Mutating an antibody Fv against a DUF7660 family protein

Target, a DUF7660 family protein from Prosthecobacter (possibly one domain of it): MKTRDDVVLTLKSLLADLSRDRSSWENPSLERYLDAMAAWLDSARMRNTEKPSWELICEMLEAAKVYE

Starting antibody, heavy and light variable domains: VH: QVQLVQSGAEVKKPGASVKVSCKASGFTSTSYIIHWVRQAPGQRLEWMGWINIDTGYTIYDAKFQGRVTITRDTSASTAYMELSSLRSEDTAVYYCARTLSGTRAFAVWGQGTLVTVSS VL: DIVMTQSPDSLAVSLGERATINCKSSQSLLYFSNGQYLLAWYQQKPGQPPKLLIYWASTRASGVPDRFSGSGSGTDFTLTISSLQAEDVAVYYCKQGRVDYTFGGGTKVEIK

A model of the two together, with the target as the first chain:
């Protein structure tokens, strides 16, 4: 079960990772990251996600790094 | 130079599972994402999902969610696609593919693996 | 899901003449980060995997002859073969990469 604190940790981890390992990011710019996040959430696999959750937010933030 | 080599053809009965391998060679990038795409006889190509071979992270198309499992062996630079609860309409050629970085276009394709599902 | 619709389903063209294949998406394929459209064209001959021809709607992949060109924007795209050769007999597919991946239904090109 993810909590609000897990979202904060995910964000901090992603910031550190972006600084340290930028080349592993498919979406390292703000434009690419936001675009990827939107596309990932708009996909058919996410259509059945009816309820927001801290887990969904963490998943979305991590997916946006690598989504292609 | 860059190559994707797949395992050989399979014949399966309905209800069984199949696991197809895709070995990557010649890669020089920092990311090793392998996509899986299938094509039933006379039909269009159909994207199934992808895996990052280094991290194991996967994304599956909704149509295959729950039936497809994509895995990897990082030391062998190999991805695997397993499709369960096979039906006759799963008869297809299964391809692995890699995009040209930044384009989301499939520039490198495996040779294809024919999977035949018949009773 | 983004639906990809190709037309025509088949096309017969004389050697040396122009072949035109259309592809329409149900949503814009614009990729805001670089202003390109996430639309690709593939050629597939019997028994072979697809071959990438065009990406970003109009950029020719390495090694693809100049007679292949892509155009279009937004939701409407065209593949043109300016002077059809015998080796161009194949099925051609468009594909969107904007939200996951969806291929068009294909266009079979034959010699008239």

The site combined helical residues of the target, including R32, D35, A39, R45 and V66, with loop residues such as S43 and the pair that ends the sequence, Y67 and E68. In the starting model, heavy I33, H35, T99 and R104 and light Y101 gathered around the target's E68. Heavy CDR-H2 lay over the target's A63, V66 and Y67, while light CDR-L1 and CDR-L3 followed the stretch from E31 to R45.

Every structure and binding outcome here was computed, and none was measured. Residues are numbered sequentially along each chain, not by an antibody numbering scheme. Those marked heavy or light belong to the antibody, and the rest to the target. Each mutant was made from the best design so far, called the parent, and compared with it.

The light V99→F mutant, in CDR-L3, was predicted to bind far more weakly than the parent. The valine had rested against the target's A39 and S43, and with phenylalanine there the complex could not be modelled reliably. A small branched side chain can sit close to such a surface, whereas an aromatic ring probably needed more room than was available.

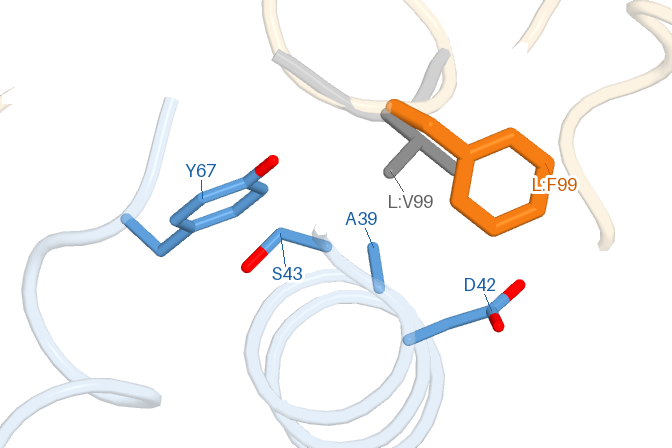
Light V99→F laid onto the parent's pose near target A39, D42, S43 and Y67, with the old side chain gray, the new one orange and the target's residues blue. Only one of the repeated predictions is pictured each time, with dashes for its possible hydrogen bonds; the description keeps to bonds found in a majority of the models.

What light V99→A did was reduce predicted binding. Alanine no longer reached the target's A39 and S43 and only grazed Y67. Heavy I59 gained contact with W40, but heavy Y57 left V66, heavy A62 left A44, and heavy Y60 lost its backbone hydrogen bond to R45. With a larger and a smaller replacement both faring worse, valine seemed to be about the size this spot accommodated, and it stayed.

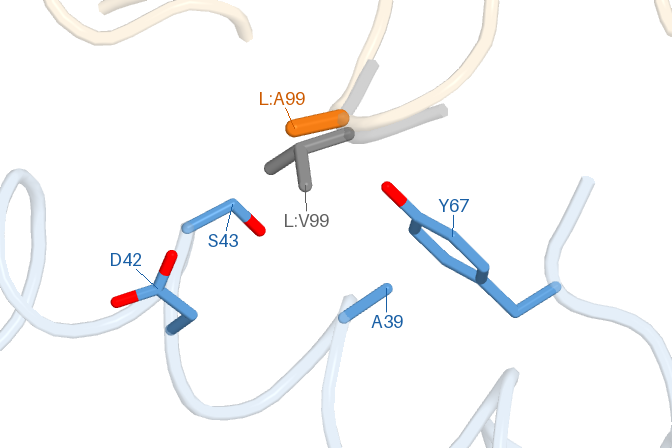
Light V99→A, shown with target A39, D42, S43 and Y67.

When light Y31→H was introduced in CDR-L1, the computed verdict was a large impairment. The tyrosine had hydrogen-bonded to the target's R32 and lain against D35. Histidine is also aromatic and polar, but it is shorter and may have been unable to serve both neighbours. The mutant gave no dependable pose in which to check this, and the tyrosine was kept.

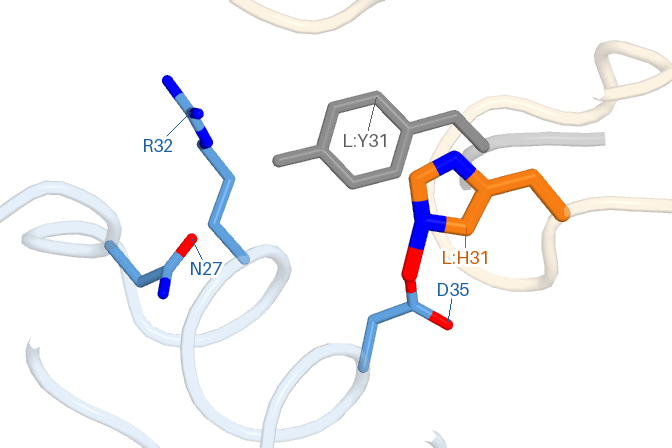
Light Y31→H beside target N27, R32 and D35.

The antibody bearing heavy T55→I, in CDR-H2, was predicted to hold the target better than the parent did. Threonine had made no consistent contact, while isoleucine just brushed the target's V66. Nearby, heavy Y57 gained a hydrogen bond to W40, although light S33 lost touch with E31. A nonpolar side chain suits an exposed valine, but so faint a contact suggests that some of the benefit came from how the loop settled. This mutant became the parent.

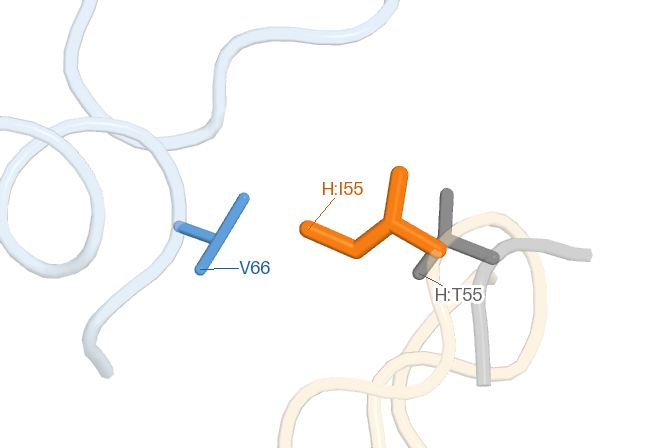
Heavy T55→I and target V66.

Relative to the new parent, heavy R104→G in CDR-H3 greatly weakened the predicted association. The arginine had lain along the target's Y67 and E68, and without it no trustworthy pose emerged. Glycine offers no side chain to pack and lets the backbone move more freely, and either effect could have unsettled the loop.

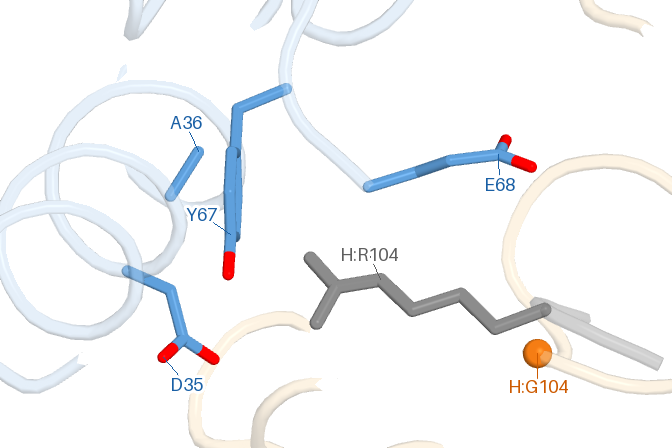
Heavy R104→G, shown with target D35, A36, Y67 and E68.

Checked in silico, heavy G102→Y in the same loop looked like a downgrade. The glycine's backbone had hydrogen-bonded to the target's E26. Tyrosine gave up that bond and leaned on R32 instead. Glycine permits close approaches and backbone shapes that larger residues resist, so the new packing probably came at the cost of a better loop position. Glycine was retained.

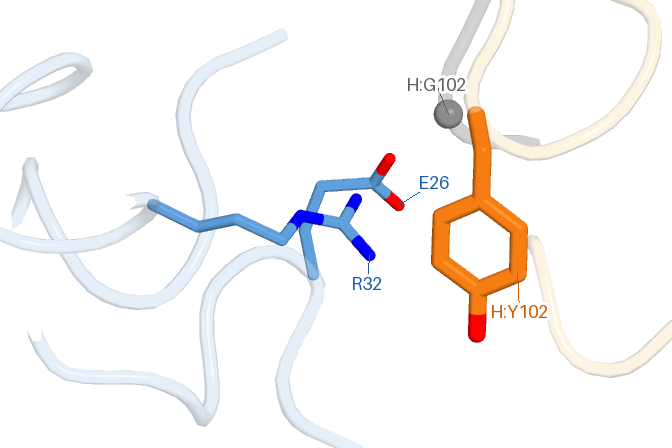
Heavy G102→Y near target E26 and R32.

The light R98→Q mutant, in CDR-L3, was expected to bind more weakly than the parent. Arginine had formed a salt bridge with the target's D35, whereas the neutral glutamine only skimmed A39 and Y67. Hydrogen bonds from light Y31 to R32 and from heavy Y57 to W40 also disappeared. Heavy W50 gained one to the backbone of E68 and light S33 returned to E31, but these did not compensate. The likely lesson was that a polar group could not stand in for a positive charge opposite D35.

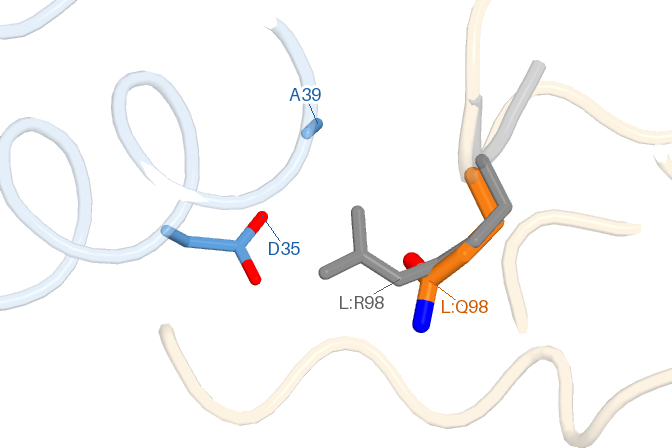
Light R98→Q, shown with target D35 and A39.

Heavy T99→I, in CDR-H3, left predicted binding essentially as it was. Threonine had both touched and hydrogen-bonded to the target's E68, and isoleucine, which has no hydroxyl, kept only the packing. Heavy S101 gained a hydrogen bond to E26 and heavy I33 reached V66, while heavy W50 left V66 and heavy A62 left A44. The threonine's bond was apparently dispensable or offset by these shifts. With nothing gained overall, the parent stood.

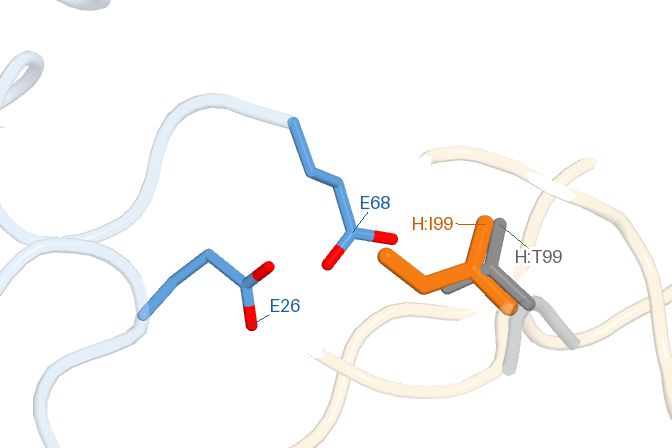
Heavy T99→I with target E26 and E68.

With light Y101→H introduced in CDR-L3, the computed verdict was improvement. Tyrosine had pressed against the target's E68 and hydrogen-bonded to its backbone, and histidine kept the bond without the packing. Elsewhere, heavy S101 bonded to E26, light D100 bonded to the backbone of A44, and light S33 touched E31, though heavy A62 left A44. The smaller ring may have eased crowding around E68 and allowed the other loops to settle. The mutation was carried forward alongside heavy T55→I.

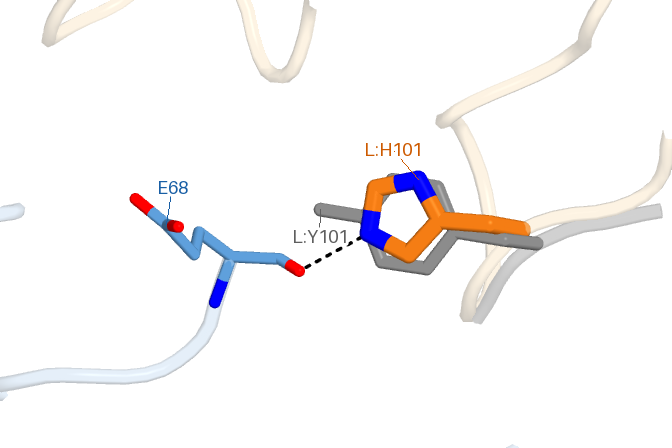
Light Y101→H at target E68.

The antibody bearing heavy T58→D, in CDR-H2, was modelled as binding about as well as the parent. Threonine had hydrogen-bonded to the target's R45 through its backbone. Aspartate might have paired with that arginine, but it made only a glancing contact and no salt bridge. Heavy A62 regained A44, while light V99 left D42, light D100 left S43, and heavy R104 lost a salt bridge to D35 that the parent had by then acquired. Placing an opposite charge nearby brought no evident benefit, and the mutation was not kept.

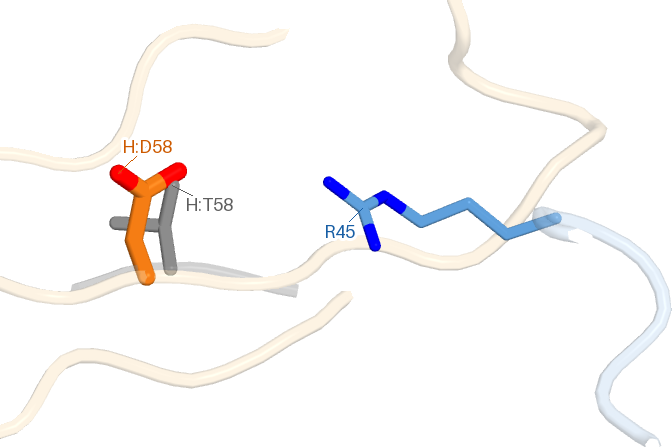
Heavy T58→D next to target R45.

Relative to the parent, light D100→V in CDR-L3 sharply weakened the predicted association. The aspartate had touched the target's S43, hydrogen-bonded to the backbone of A44, and bonded to Y67 through both side chain and backbone. Valine preserved only the backbone bond to Y67, and the salt bridge from heavy R104 to D35 was lost too. A hydrocarbon side chain cannot make hydrogen bonds, which probably left it a poor match for this polar patch.

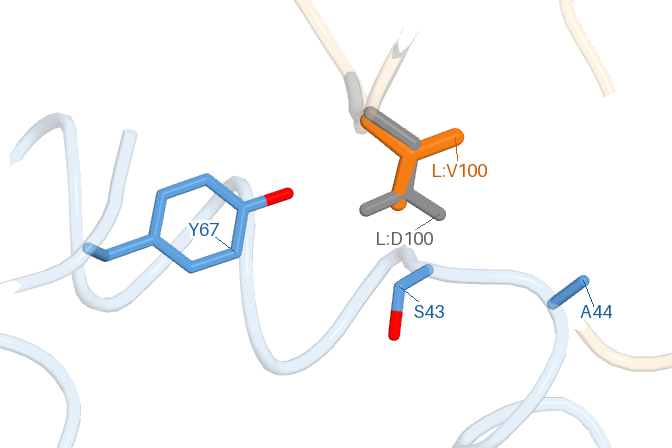
Light D100→V among target S43, A44 and Y67.

Checked in silico, heavy I33→N in CDR-H1 looked like an upgrade. Isoleucine had simply packed against the target's V66 and E68. Asparagine stayed against E68 and added hydrogen bonds to it and to the backbone of V66. Its amide, similar in size to the old side chain, plausibly satisfied polar groups that isoleucine had merely covered. Heavy S31 also touched S24 and bonded to its backbone, and heavy N52 reached V66, while light V99 and D100 let go of D42, S43 and A44. This mutant became the parent, with the earlier two mutations retained.

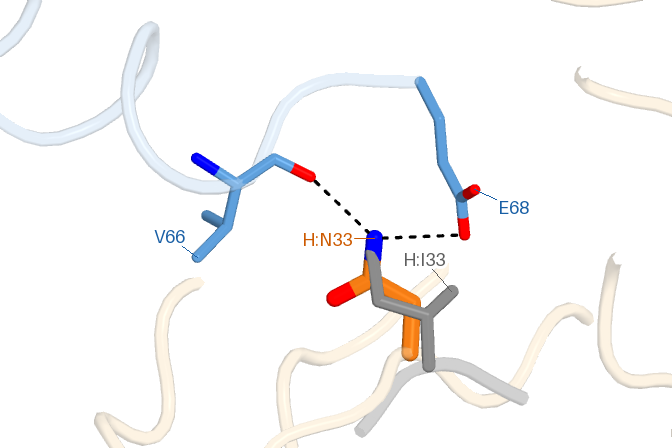
Heavy I33→N with target V66 and E68.

The light D100→F mutant was predicted to bind more weakly than this parent. Phenylalanine lay against the target's S43 but lost the aspartate's hydrogen bonding to Y67, and heavy I59 came away from R45. As with valine, a nonpolar residue seemed unable to replace the polar one. The contacts did not explain why this loss was milder than valine's, and the two mutants had different parents.

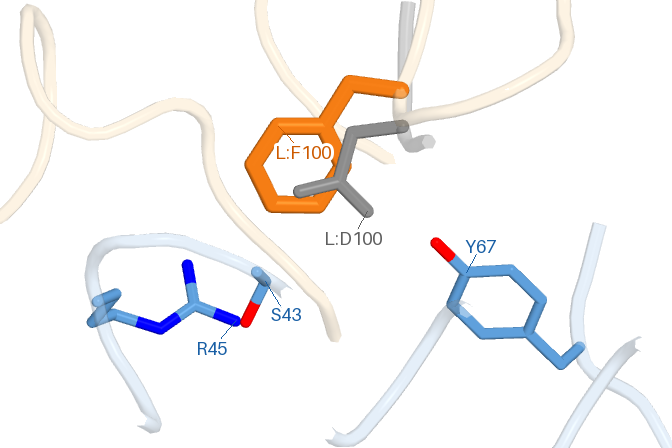
Light D100→F near target S43, R45 and Y67.

The effect of heavy R104→P was to lower predicted binding. Arginine had formed a salt bridge with the target's D35 and lain along Y67 and E68, whereas proline made no lasting contact. Heavy T99 stopped packing against E68 and heavy S101 lost its bond to E26. Light V99 and D100 recovered their contacts with D42, S43 and A44, and heavy D54 was no longer close to the like-charged D21, but this was not enough. Proline stiffens a loop and glycine loosens it, so their shared decline pointed to the missing arginine side chain.

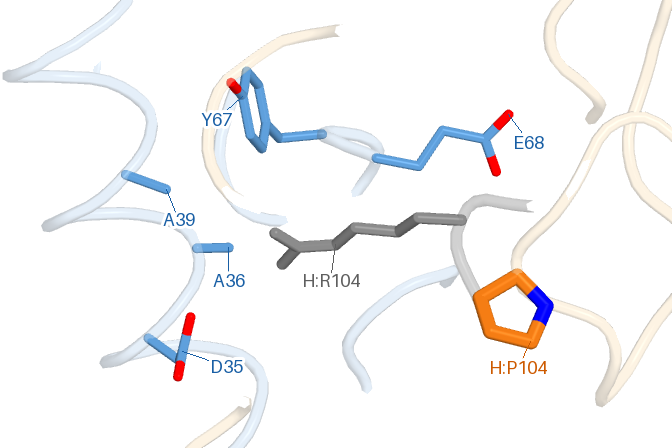
Heavy R104→P, shown with target D35, A36, A39, Y67 and E68.

When heavy S29→N was introduced in CDR-H1, the computed verdict was no real change. Serine had only grazed the target's S23, and asparagine made no consistent contact. Swapping one small polar residue for another at the rim seemed to matter little, and the parent stood.

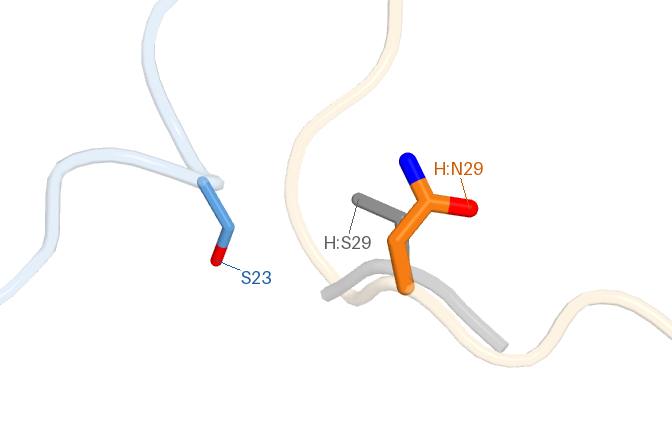
Heavy S29→N near target S23.

The best design overall carried heavy I33→N, heavy T55→I and light Y101→H. It was predicted to bind far better than the starting antibody, and its interface was modelled with confidence.

Final antibody: VH: QVQLVQSGAEVKKPGASVKVSCKASGFTSTSYNIHWVRQAPGQRLEWMGWINIDIGYTIYDAKFQGRVTITRDTSASTAYMELSSLRSEDTAVYYCARTLSGTRAFAVWGQGTLVTVSS VL: DIVMTQSPDSLAVSLGERATINCKSSQSLLYFSNGQYLLAWYQQKPGQPPKLLIYWASTRASGVPDRFSGSGSGTDFTLTISSLQAEDVAVYYCKQGRVDHTFGGGTKVEIK

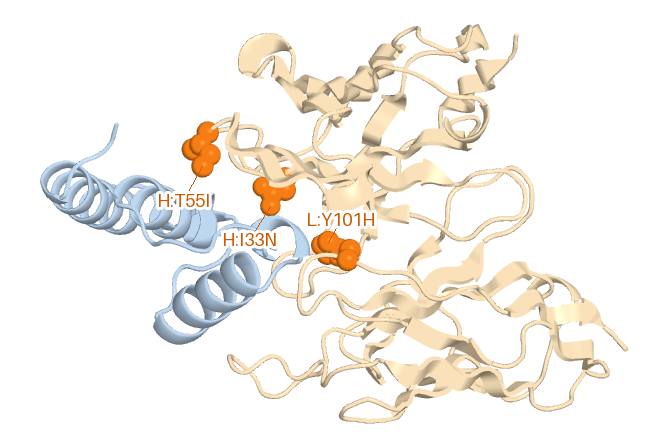
The whole final complex, with the target pale blue, the antibody pale orange and the side chains that differ from the start as orange spheres.

Taken together, the predictions favored an antibody that surrounded the target's V66, Y67 and E68 with well-placed hydrogen bonds. Heavy N33 and H35 bonded to E68, light H101 to its backbone, and light D100 to Y67. Heavy T99 joined them, although isoleucine did about as well there. The side chain of V66 was met by nonpolar surface from heavy W50 and I55. Opposite the target's D35, the models preferred arginine at both light 98 and heavy 104, with tyrosine at light 31 spanning R32 and D35. They also preferred a modest valine at light 99, near S43, and glycine at heavy 102, where the backbone met E26.

The changes the predictions argued against were removing either arginine, shortening light Y31, making light D100 nonpolar, enlarging or trimming light V99, and adding bulk at heavy G102. The mutations at heavy 29 and 58 made little computed difference. The gains came from residues that had made only packing contacts, had been apparently bulkier than needed, or had sat just out of reach of the target's V66 to E68 segment.